Biochemist: The target is a Drosophila UfSP1/2/DUB catalytic domain-containing protein, and the starting design is an 84-residue minibinder.

The target sequence is: MATEKNAEDFGDSSTASLKIVPKDYAYPLLEDPQGALTSPTEGGQTLVTRGGFNYFHYGCDGHQDAGWGCGYRTLQSAISWLQRRRGLSDHVPSIREIQQILVALGDKGPQFVGSRDWIGTLEEFYVIDVLHQVPCKILHAKELGSAEILGQIRSYFEKYQGFIAMGGLGDTASKAITGYHCSARGRIFLQVVDPHFKGVPNRQQLIDQGYVRWVPVDEFPSSTYNLCLILQP

The binder starts as: RRFRATLDEADERDLRDALDDFEAIRDFLRDNLGLEIPDDVEYQAFYRDNRDRRGGRAHVVLMVINEDRPEYPRRWFLYRDRRR

How does it sit?

Structural biologist: Its first strand pairs with the target's backbone at E8 and F10. Its other strands cover target L122, F125, Y126 and I138, while a loop reaches the region around target D107. All structures and binding effects here are computed rather than measured.

Biochemist: What happens with L33F and R54E in the binder?

Structural biologist: This variant comes out ahead in the prediction and becomes the running best. In the second helix, leucine touches target K5, whereas phenylalanine also reaches N6 and A7. In the loop, R54E trades a salt bridge with target D117 for one with K108. Broader packing or the new charge pairing could be responsible.

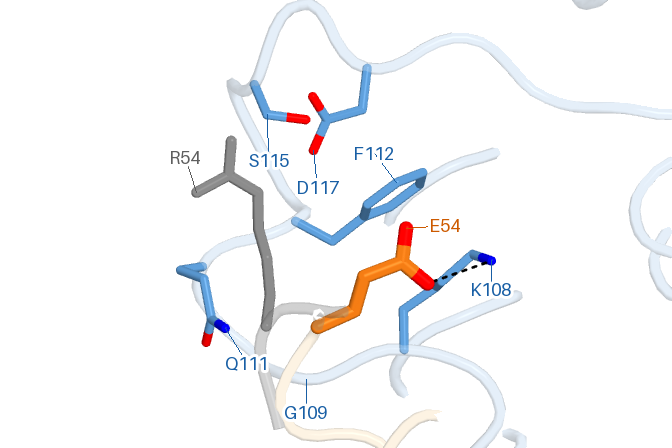
R54E, with the old side chain gray and the new one orange, among target residues in blue, including K108, G109 and D117. These views use one predicted model apiece and draw its polar contacts as dashes; the description keeps to bonds found in a majority of the models.

Biochemist: What about E67K?

Structural biologist: It is predicted to weaken binding greatly. The loop glutamate pairs with target K159, and with lysine there the binder has no reliable placement. Repulsion between the two lysines is a plausible cause.

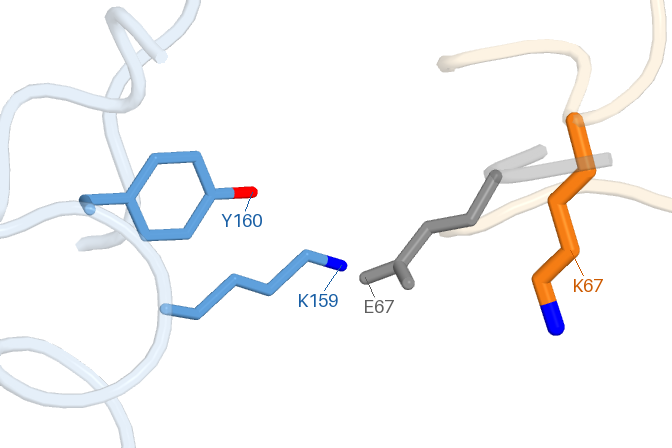
E67K beside target K159 and Y160.

Biochemist: And E54D?

Structural biologist: It comes out about level in the prediction, so E54 stays. The shorter aspartate keeps the backbone hydrogen bond to target G109 and still touches K108, but loses that salt bridge and the close approach to negatively charged D117. Either these effects cancel or the bridge matters little.

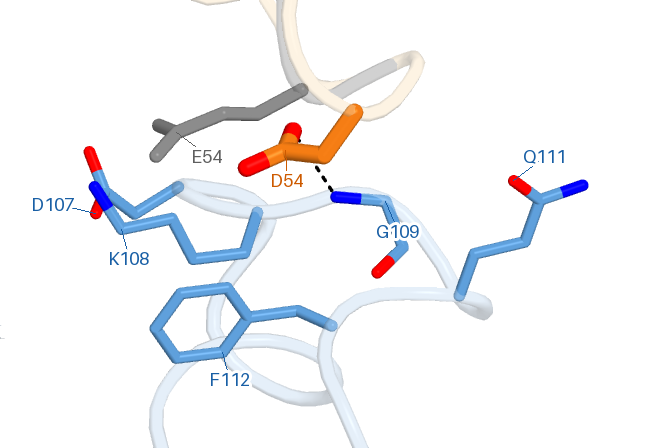
E54D with target D107, K108, G109 and Q111.

Biochemist: How does E42K fare?

Structural biologist: It comes out behind in the prediction. The binder's loop glutamate forms a salt bridge with target K137, while lysine finds no lasting partner. An acid seems better suited to that positive neighbor.

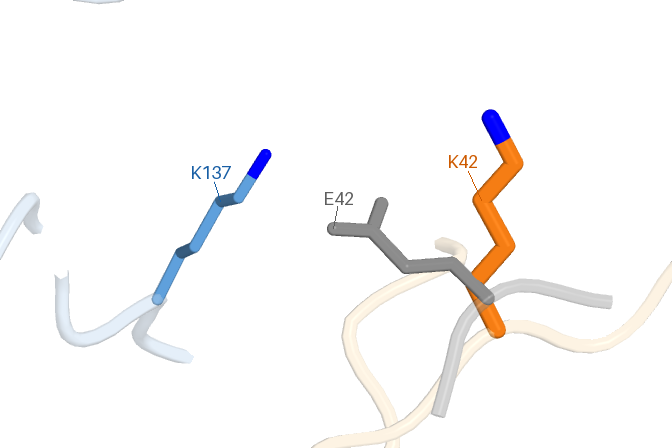
E42K near target K137.

Biochemist: What do V61L and E67Q do together?

Structural biologist: They are predicted to weaken binding. On the third strand, the larger leucine keeps target Y126 but shifts from L122 to F125. Neutral glutamine gives up the bridge to target K159 and rests against P135. The cost could lie in either the added bulk or the missing charge.

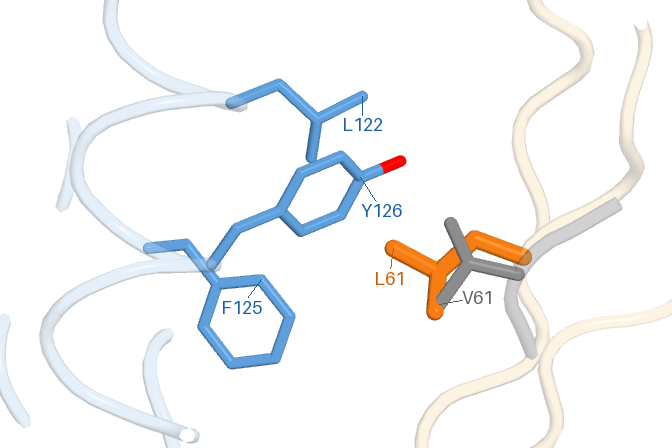
V61L with target L122, F125 and Y126.

Biochemist: And F33L with G55D?

Structural biologist: That pair comes out behind in the prediction. Leucine here touches the same target residues as phenylalanine, K5 through A7. The loop glycine only grazes the target, but aspartate meets target P110, and binder E54 loses its hold on target K108 and G109. A disturbed loop may be the cause, though neither substitution is isolated.

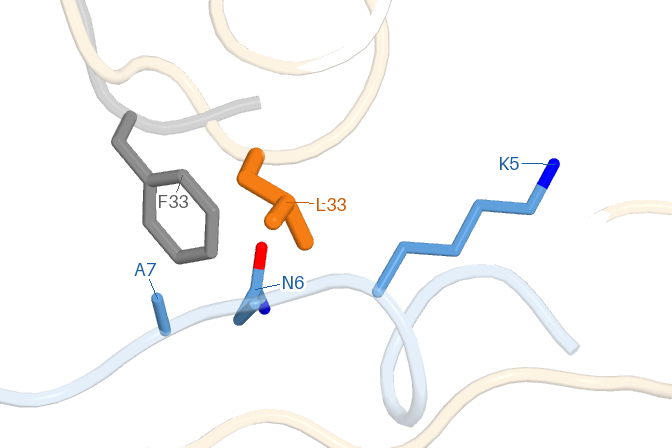
F33L alongside target K5, N6 and A7.

Biochemist: What about R48N with W76Q?

Structural biologist: The prediction puts this variant far behind. On the second strand, binder R48 bridges target D107 and E123, whereas short, neutral asparagine retains only the contact with L122. On the fourth strand, replacing tryptophan removes packing against target A7. Both losses may contribute.

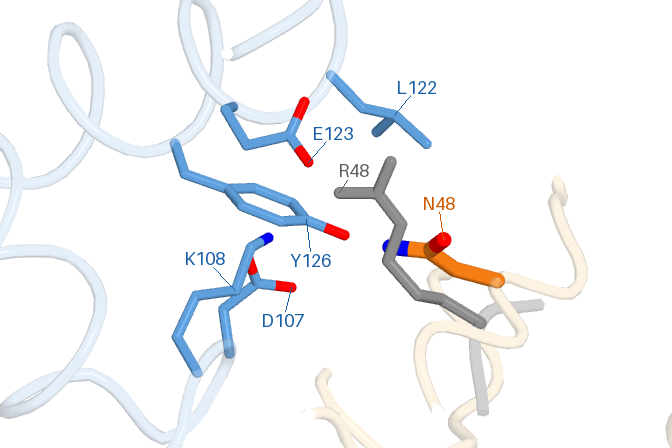
R48N among target D107, K108, L122 and E123.

Biochemist: How about F46L with R48D?

Structural biologist: They are predicted to weaken binding. Binder F46, also on the second strand, spans target L122 and I138, but leucine reaches only I138. Aspartate gains a hydrogen bond to target Y126, yet loses both of arginine's bridges and sits close to D107. Charge repulsion and thinner hydrophobic cover are both plausible costs.

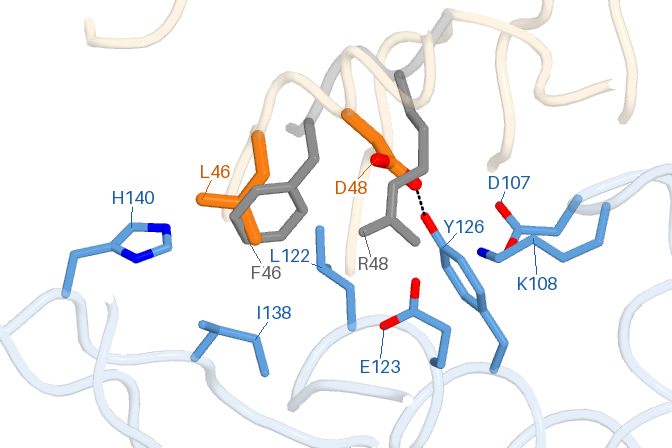
R48D and F46L with target D107, L122, E123, Y126 and I138.

Biochemist: What does M63N do?

Structural biologist: It is predicted to strengthen binding, and joins L33F and R54E in the running best. Like methionine, this third-strand asparagine lies against target F125, but it also hydrogen-bonds to the backbone of C136. Satisfying a polar group beside the hydrophobic patch probably explains the gain.

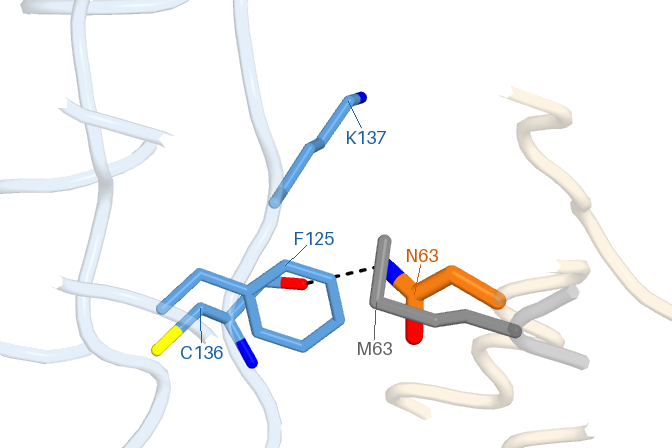
M63N beside target F125, C136 and K137.

Biochemist: And A5R with D11E?

Structural biologist: They come out behind in the prediction. The first-strand alanine touches target A7, and the first-helix aspartate pairs with target K5. Neither replacement holds a stable contact, suggesting that these longer side chains fit poorly together.

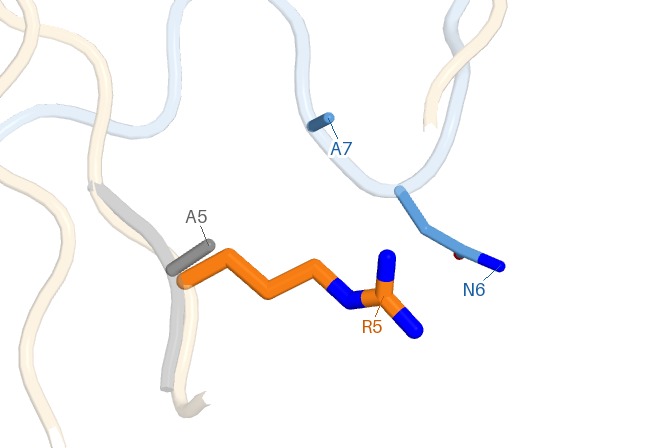
A5R near target N6 and A7.

Biochemist: What about F33L with H59Y?

Structural biologist: This combination is predicted to weaken binding. Leucine keeps target K5 but loses N6 and A7. On the third strand, tyrosine preserves histidine's contacts with target D107 and Y126 and adds a hydrogen bond to D107, while binder R48 loses its bridge to that residue. The new bond may not repay these losses.

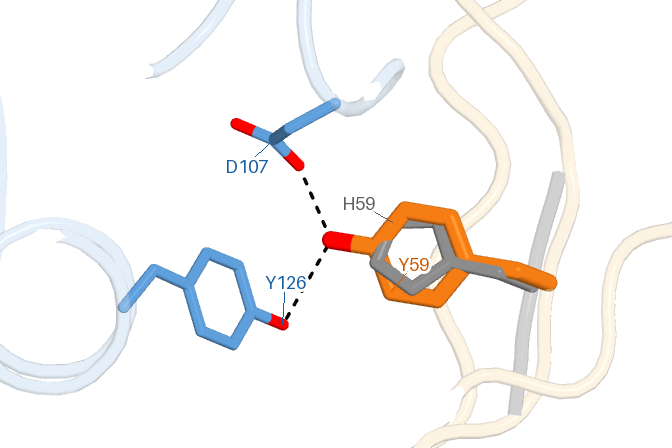
H59Y with target D107 and Y126.

Biochemist: How do F46Y and R57N fare?

Structural biologist: In the prediction, they come out behind. Tyrosine hydrogen-bonds to target H140 but leaves I138. The loop asparagine keeps arginine's backbone bond to target G106 and adds another. The extra hydrogen bonds may be worth less than the lost hydrophobic packing, though either substitution could be responsible.

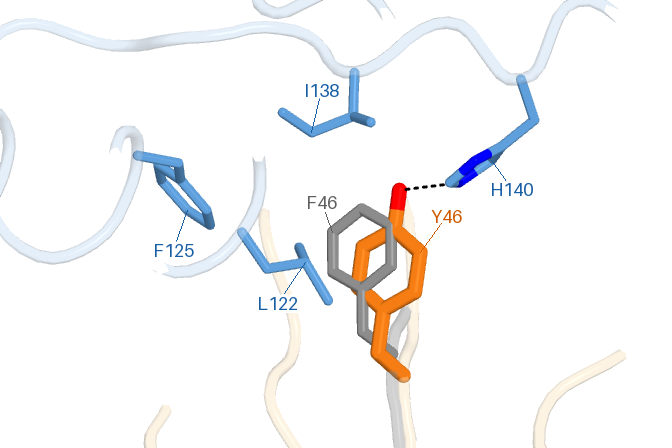
F46Y among target L122, F125, I138 and H140.

Biochemist: And A5L with D11E?

Structural biologist: They are predicted to weaken binding. Leucine still touches target A7 and glutamate still bridges to K5, so the local contacts don't explain it. Farther away, binder R48 and H59 lose packing against target Y126.

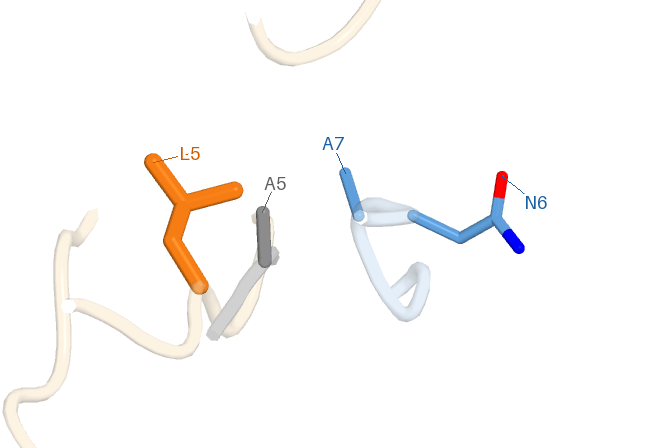
A5L next to target N6 and A7.

Biochemist: What happens with G55T and N63I?

Structural biologist: The variant comes out far behind in the prediction, with no dependable binding arrangement to inspect. Isoleucine cannot make asparagine's side-chain hydrogen bond to target C136, and threonine may restrict a loop that needs glycine's flexibility. Both explanations are inferences from chemistry.

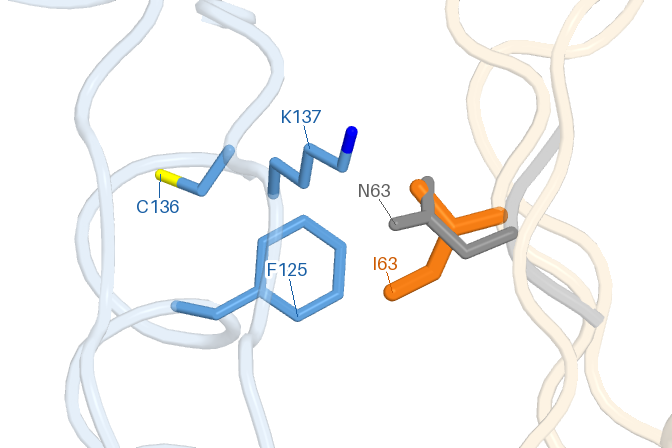
N63I with target F125, C136 and K137.

Biochemist: What about R4Q with E67D?

Structural biologist: The pair comes out ahead in the prediction, and both enter the running best. On the first strand, glutamine keeps the backbone pairing with target E8 but loses arginine's salt bridge to it and packing against F10. Aspartate stays negative but gives up the contacts with target K159 and Y160. Elsewhere, binder F3 shifts from target D9 to A7, and binder R75 bonds to the backbone of target Q133. These contacts don't clearly account for the gain.

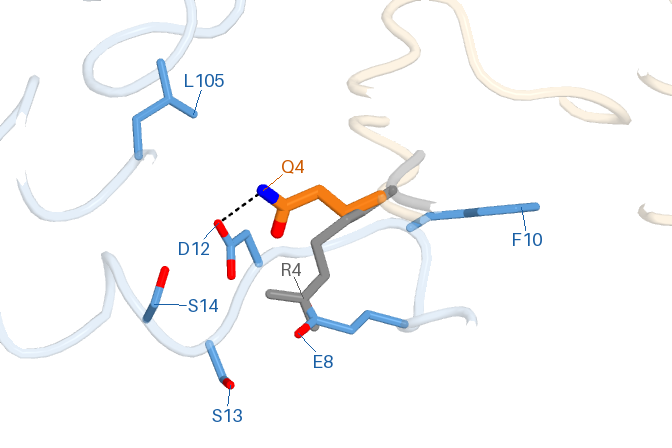
R4Q with target residues including E8, F10 and D12.

Biochemist: And F3L with E54G?

Structural biologist: They are predicted to weaken binding. On the first strand, leucine touches target D9 instead of A7. Glycine retains the backbone bond to target G109 but has no side chain to lay against K108. Either change in packing could matter, as could the lost charge.

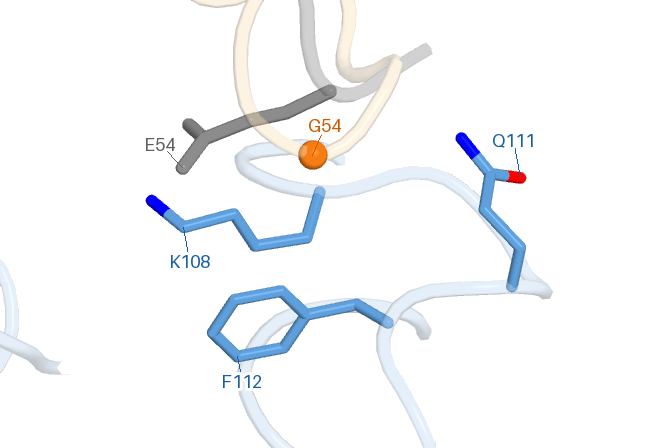
E54G near target K108, Q111 and F112.

Biochemist: Which design is best overall?

Structural biologist: The one carrying R4Q, L33F, R54E, M63N and E67D. It comes out far ahead of the start in the prediction, with a confidently modelled interface.

Its sequence is: RRFQATLDEADERDLRDALDDFEAIRDFLRDNFGLEIPDDVEYQAFYRDNRDREGGRAHVVLNVINDDRPEYPRRWFLYRDRRR

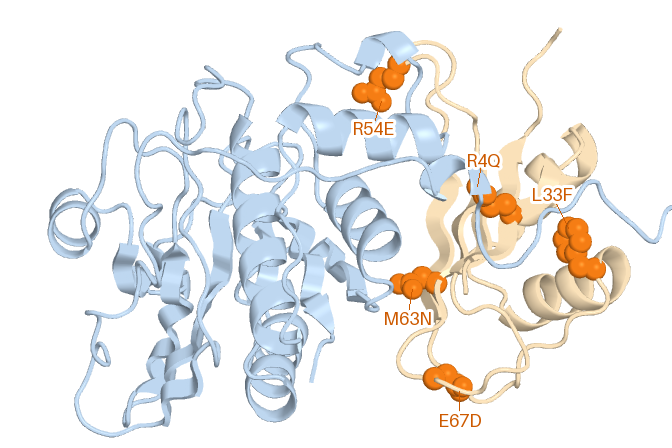
The whole final complex, with the target pale blue, the binder pale orange and side chains that differ from the start as orange spheres.

Biochemist: So what does this target want from a binder?

Structural biologist: The predictions favor hydrophobic cover with well-matched polar groups around it. Binder F46, V61 and F77 cover the patch formed by target L122, F125, Y126 and I138. At its edge, a small amide at binder position 63 bonds to the target's backbone, the only gain traced to a single substitution. The binder's first strand pairs with the target's N-terminal stretch, against which binder F3, A5 and F33 also rest.

For charge, they favor an acid at binder position 42 facing target K137, arginine at 48 between target D107 and E123, and aspartate at 11 near target K5. Either acid serves at binder position 54, and an acid appears to suit 67 even without a direct bridge.

They argue most directly against lysine at binder positions 42 and 67. More tentatively, because those substitutions come in pairs, they disfavor enlarging binder A5, G55, H59 or V61, shrinking F3 or F33, and replacing F46, R48 or W76. An added hydrogen bond looks most useful when the surrounding packing and charge pairs survive.